User: The target is the sporulation protein Cse60 from Nitrosocosmicus, possibly just one domain of it, and the binder is a nanobody, numbered sequentially along its chain.

Target sequence: MNMTRVKIYHNQQLSDLEKNINEFLKKEEVRRLIDVKFIANSQNDVENYAALILYEENMNPDKEDPQIYE

Starting nanobody: QVKLEESGGGLVQAGGSLRLSCAASERTSSIAMMAWFRQAPGAEREFVAVIGWYPDLTYYADSVKGRFTISRDNAKVTVYLQMNNLKREDTAVYFCAVSRGHGIDDRGNGIDYWGQGTQVTVSS

How does this design sit on the target?

Advisor: None of these nanobodies has been made or assayed, so every structure and outcome is a prediction. CDR3 runs along a target strand, with the binder's H102, I104 and D106 making backbone hydrogen bonds to the target's H10, I8 and V6. Binder D106 and R107 add salt bridges, while CDR1 and CDR2 cover a largely hydrophobic patch around target I8. Each round is compared with the template, the best design so far.

User: What does D106→G do?

Advisor: It is predicted to destabilize the complex severely. This CDR3 aspartate forms a salt bridge with target R5 and pairs with the backbone of V6. Glycine yields no reliable pose, probably because it removes the charge and loosens the loop.

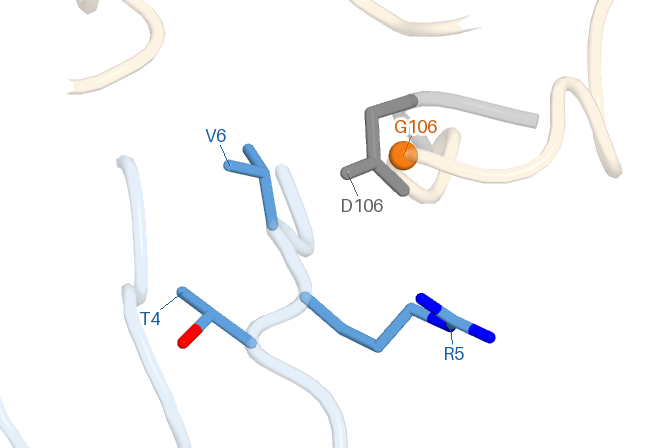
D106→G beside target T4, R5 and V6, with the old side chain in gray, the new in orange and target residues in blue, as in all the close-ups. Here and below, any dashes link polar atoms that lie close in one sampled model; the description keeps to bonds found in a majority of the models.

User: And Y59→D, in CDR2?

Advisor: It comes out far behind in the prediction. The tyrosine rests on target V6, L52 and L54, whereas the variant cannot be placed with confidence. A short, charged side chain is probably a poor cover for three hydrophobic residues.

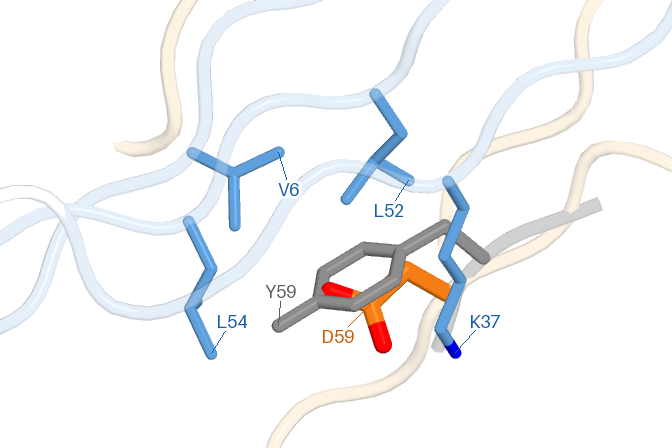
Y59→D near target V6, K37, L52 and L54.

User: How about D105→E?

Advisor: Predicted affinity decreases sharply. This CDR3 aspartate only grazes target V6 and K7, and glutamate keeps its charge, yet no dependable pose emerges. The contacts do not explain such a large loss.

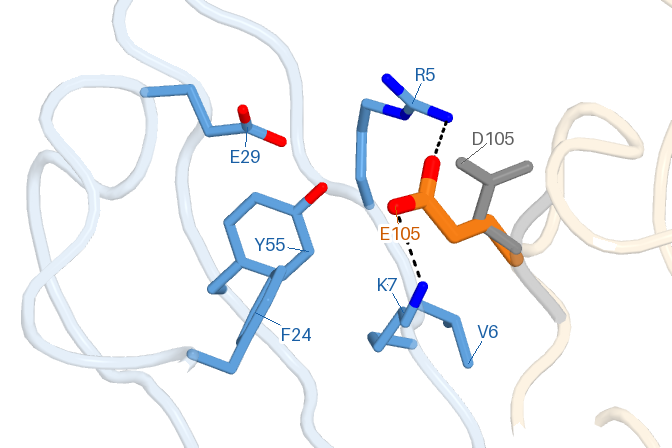
D105→E near target R5, V6, K7 and E29.

User: What happens with Y59→R?

Advisor: The modelled interface deteriorates badly, leaving the binding position uncertain. Arginine is long enough to reach target V6, L52 and L54, but its charged tip presumably suits them less than the ring does. Both signs of charge have now fared poorly here.

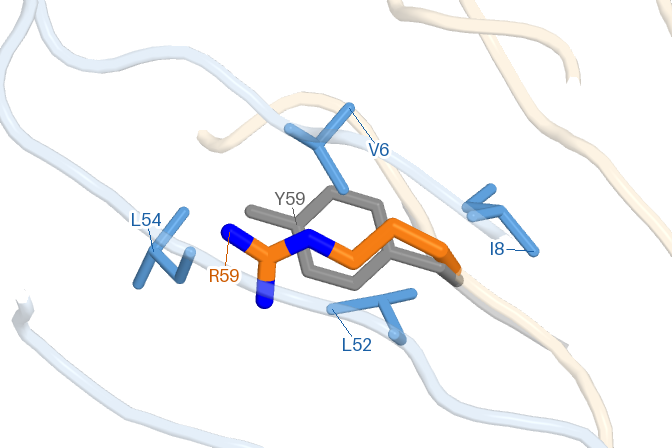
Y59→R, laid onto the template's pose, with target V6, I8, L52 and L54.

User: And Y59→V/D106→W together?

Advisor: The pair is predicted to be damaging, and its pose is unreliable. Valine is hydrophobic but may be too small to span the patch that the tyrosine covers, and tryptophan cannot form the salt bridge with target R5. Their effects cannot be separated.

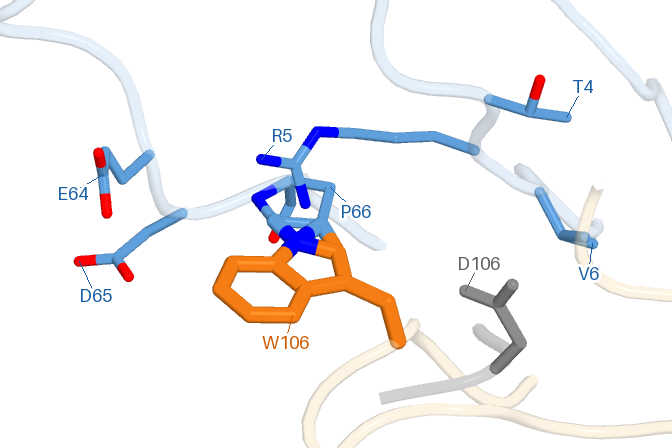
D106→W with target T4, R5, V6 and E64.

User: What about I104→Q/D106→K?

Advisor: This variant falls far behind in the prediction. Both original residues pair with the target strand, at I8 and V6, and no convincing arrangement replaces that pairing. Lysine would put a positive charge beside target R5, and glutamine a polar group beside I8, so either could contribute.

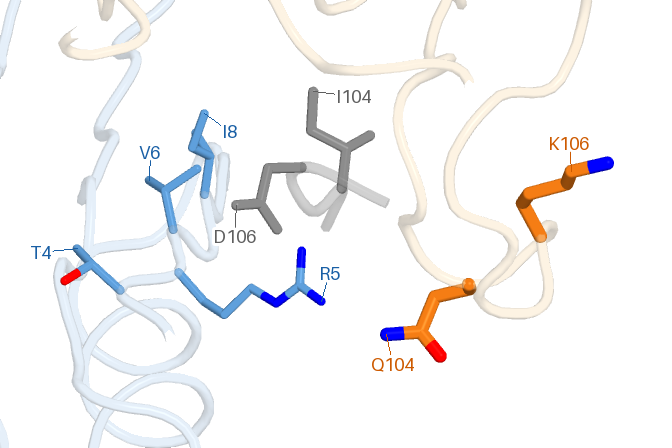
I104→Q/D106→K, laid onto the template's pose, with target R5, V6 and I8.

User: How does Y59→E/H102→V fare?

Advisor: Predicted affinity drops steeply, and the pose is unresolved. Glutamate again offers a charge to the hydrophobic patch, while valine replaces a CDR3 histidine that hydrogen-bonds to the backbone of target H10. The earlier results at 59 make glutamate a suspect, but valine's share is unknown.

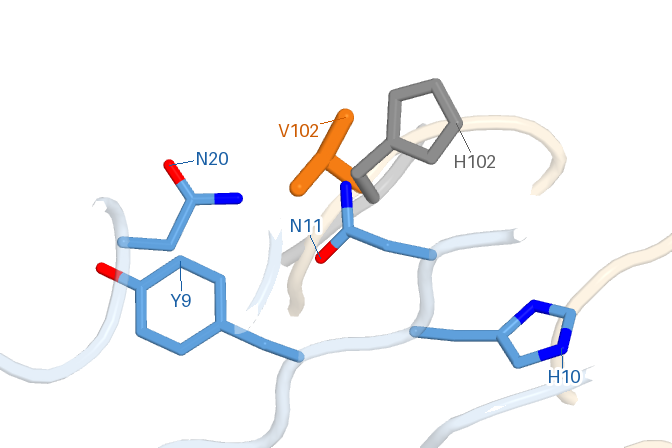
H102→V among target Y9, H10, N11 and N20.

User: And Y59→E/D105→E?

Advisor: Together they are predicted to destabilize the complex greatly, with no trustworthy placement. The ring over target V6, L52 and L54 is gone, and D105→E is already costly by itself. The starting design remains the template.

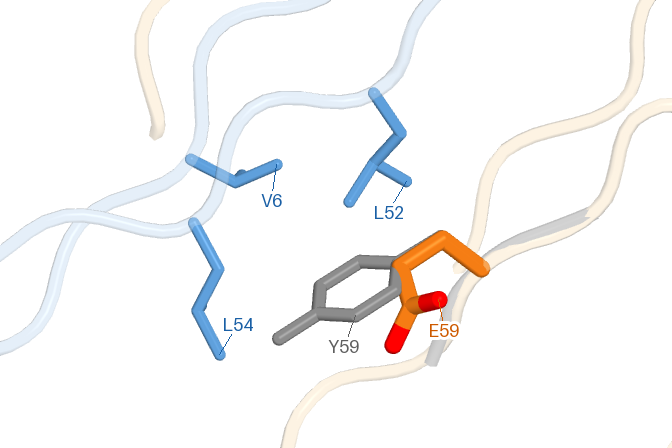
Y59→E, laid onto the template's pose, with target V6, L52 and L54.

User: What does P55→T do?

Advisor: The modelled interface improves. This CDR2 proline touches target N48, and threonine keeps that contact while also reaching I39, although binder Y54 loses its contact with target Q43. The added packing or a freer backbone may let the loop settle better. P55→T joins the template.

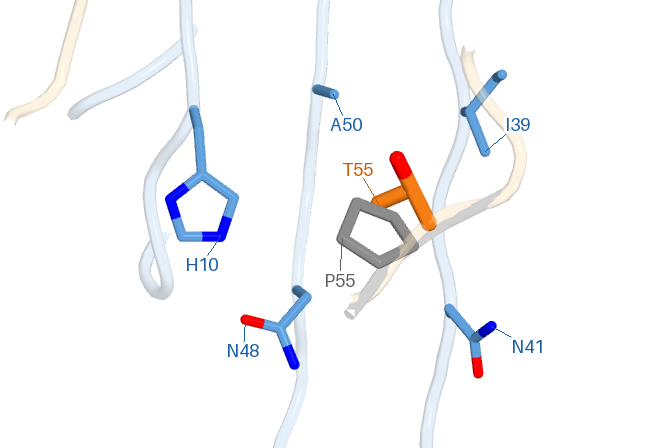
P55→T with target I39, N41, N48 and A50.

User: What about V50→E?

Advisor: It is predicted to be highly damaging. The CDR2 valine lies against target I8, and with glutamate the nanobody finds no well-defined position. Burying a carboxylate against isoleucine would cost it its surrounding water, a likely reason for the loss.

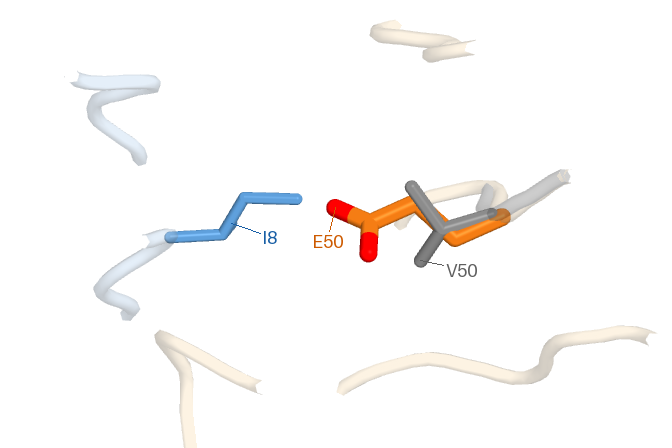
V50→E, laid onto the template's pose, with target I8.

User: And Y54→M/D105→F?

Advisor: The pair comes out far behind, without a credible predicted pose. In the template, binder Y54 leans on target N48 and D105 only brushes V6 and K7. Both replacements tried at 105 are larger than aspartate, so space or loop shape may matter, but methionine could also be responsible here.

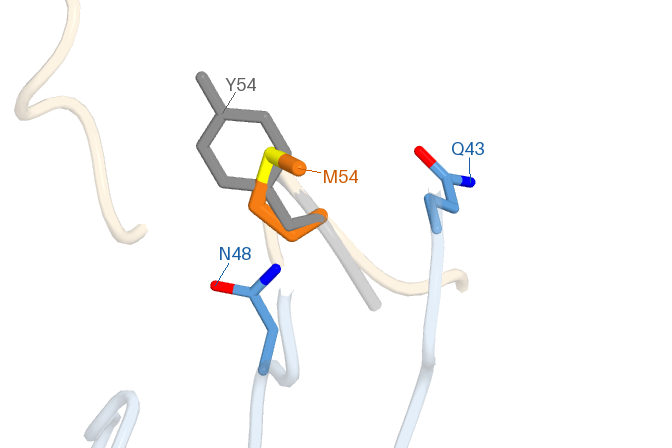
Y54→M, laid onto the template's pose, with target Q43 and N48.

User: How does A32→T/H102→N do?

Advisor: Predicted affinity increases. In CDR1, threonine sits against target H10, as alanine does. Asparagine keeps the backbone pairing with H10 but lacks the histidine's additional hydrogen bond. These contacts do not account for the gain, and neither change can be credited alone. Both are carried into the template.

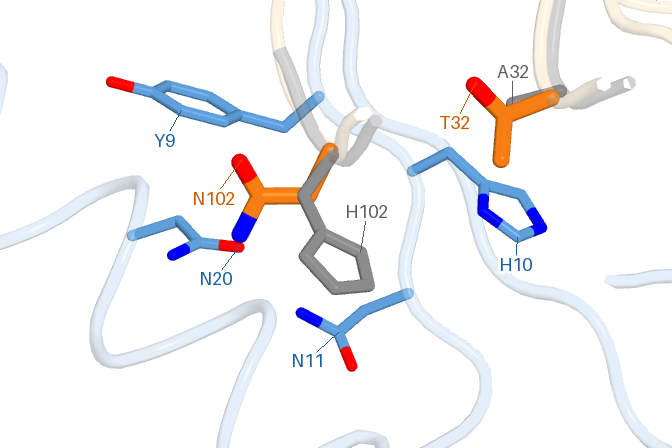
A32→T/H102→N around target Y9, H10, N11 and N20.

User: What happens with G103→Y/D106→E?

Advisor: The modelled interface deteriorates. In CDR3, tyrosine packs against target K7 and Y9, where glycine scarcely meets the strand. Glutamate keeps the salt bridge with R5 but loses the backbone bond to V6. Binder R107 also loses its packing on target R5, its salt bridge with E29 and the hydrogen bond it makes to Y55 in this template. The new packing apparently cannot pay for a disturbed loop, whichever change disturbs it.

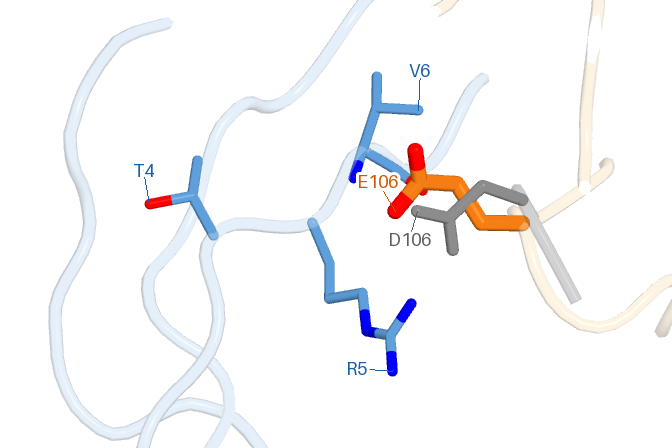
D106→E beside target T4, R5 and V6.

User: And T55→P/R107→L?

Advisor: This is predicted to destabilize the complex strongly. The restored proline touches target I39 as well as threonine's current partners, N48 and A50. Leucine still lies against target R5 but forfeits the salt bridges with E29 and E57 and the hydrogen bond to Y55. Binder D105 gains a salt bridge with R5, and binder Y54 regains target Q43, evidently without compensating. Losing the arginine probably matters, though this round also undoes a favorable change.

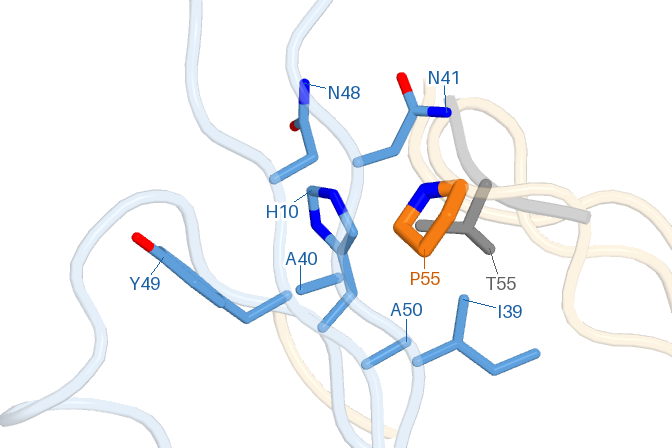
T55→P with target I39, N41, N48 and A50.

User: What about L57→V?

Advisor: It is predicted to be tolerated, with about the same outcome. This CDR2 leucine contacts target I8, I39, A50 and L52, and the shorter valine keeps all but I8. That contact seems dispensable, perhaps because other binder residues also cover I8. The template keeps leucine.

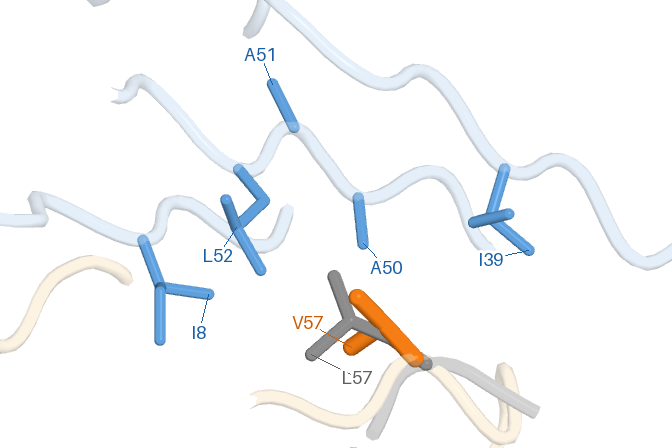
L57→V with target I8, I39, A50 and L52.

User: How does I104→F fare?

Advisor: Predicted affinity decreases. Like isoleucine in this template, phenylalanine both pairs with the backbone of target I8 and packs against it. Binder Y59 even gains a contact with target K37, and D106 another hydrogen bond to V6. The contacts leave the loss unexplained, though a branched side chain may suit the strand pairing better.

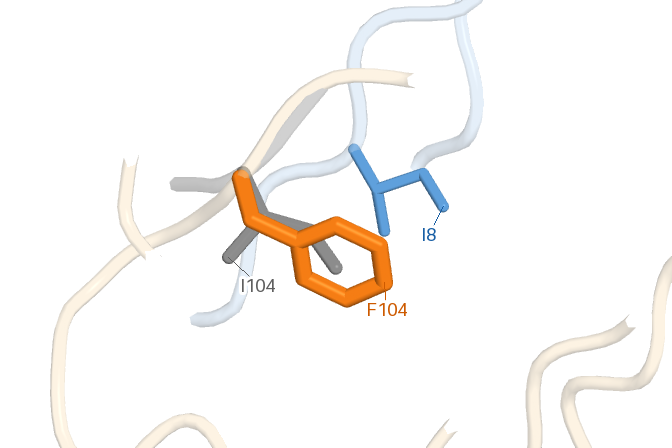
I104→F against target I8.

User: And T32→F/N102→L?

Advisor: The pair comes out far behind in the prediction. Residue 32 still touches target H10, and residue 102 still pairs with its backbone, so no lost contact explains it. Larger, greasier side chains may fit poorly in these polar surroundings, but their individual roles are unknown.

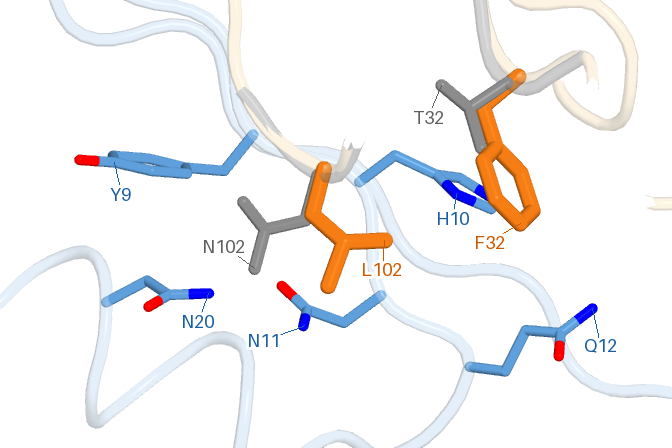
T32→F/N102→L around target H10, N11, Q12 and N20.

User: Which design is best overall?

Advisor: The one carrying A32→T/P55→T/H102→N. It comes out far ahead of the start in the prediction, with moderate confidence in its interface.

Its sequence: QVKLEESGGGLVQAGGSLRLSCAASERTSSITMMAWFRQAPGAEREFVAVIGWYTDLTYYADSVKGRFTISRDNAKVTVYLQMNNLKREDTAVYFCAVSRGNGIDDRGNGIDYWGQGTQVTVSS

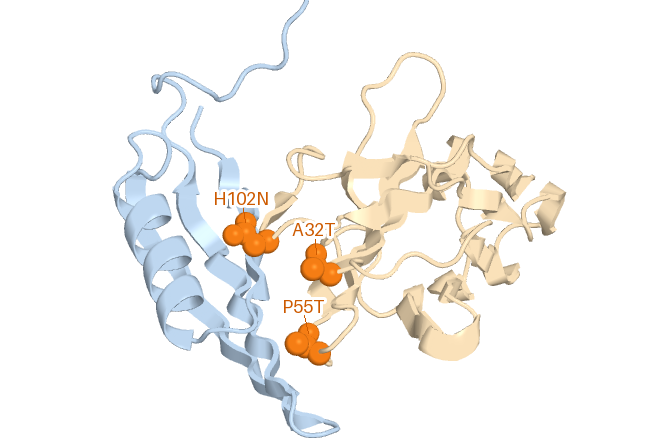
The whole final complex, with the target in pale blue, the binder in pale orange and the side chains that differ from the start as orange spheres.

User: So what does this target want from a binder?

Advisor: The predictions favor a CDR3 that pairs with target H10, I8 and V6 through binder positions 102, 104 and 106. They prefer isoleucine to phenylalanine at 104, aspartate at 106 facing target R5, and arginine at 107 reaching target E29, E57 and Y55. Aspartate is also favored at 105, despite its light contact.

Over the target's hydrophobic patch, they favor nonpolar cover: the binder's M33 and V50 on I8, leucine or valine at 57, and tyrosine at 59 across V6, L52 and L54. Around the edges they favor small polar residues, namely threonine at 55 and the combination of T32 with N102.

The things to avoid, in these predictions, are charges at binder 50 or 59, removal of the charges at 106 or 107, enlargement of 105, and bulky hydrophobic residues at 32 and 102 together.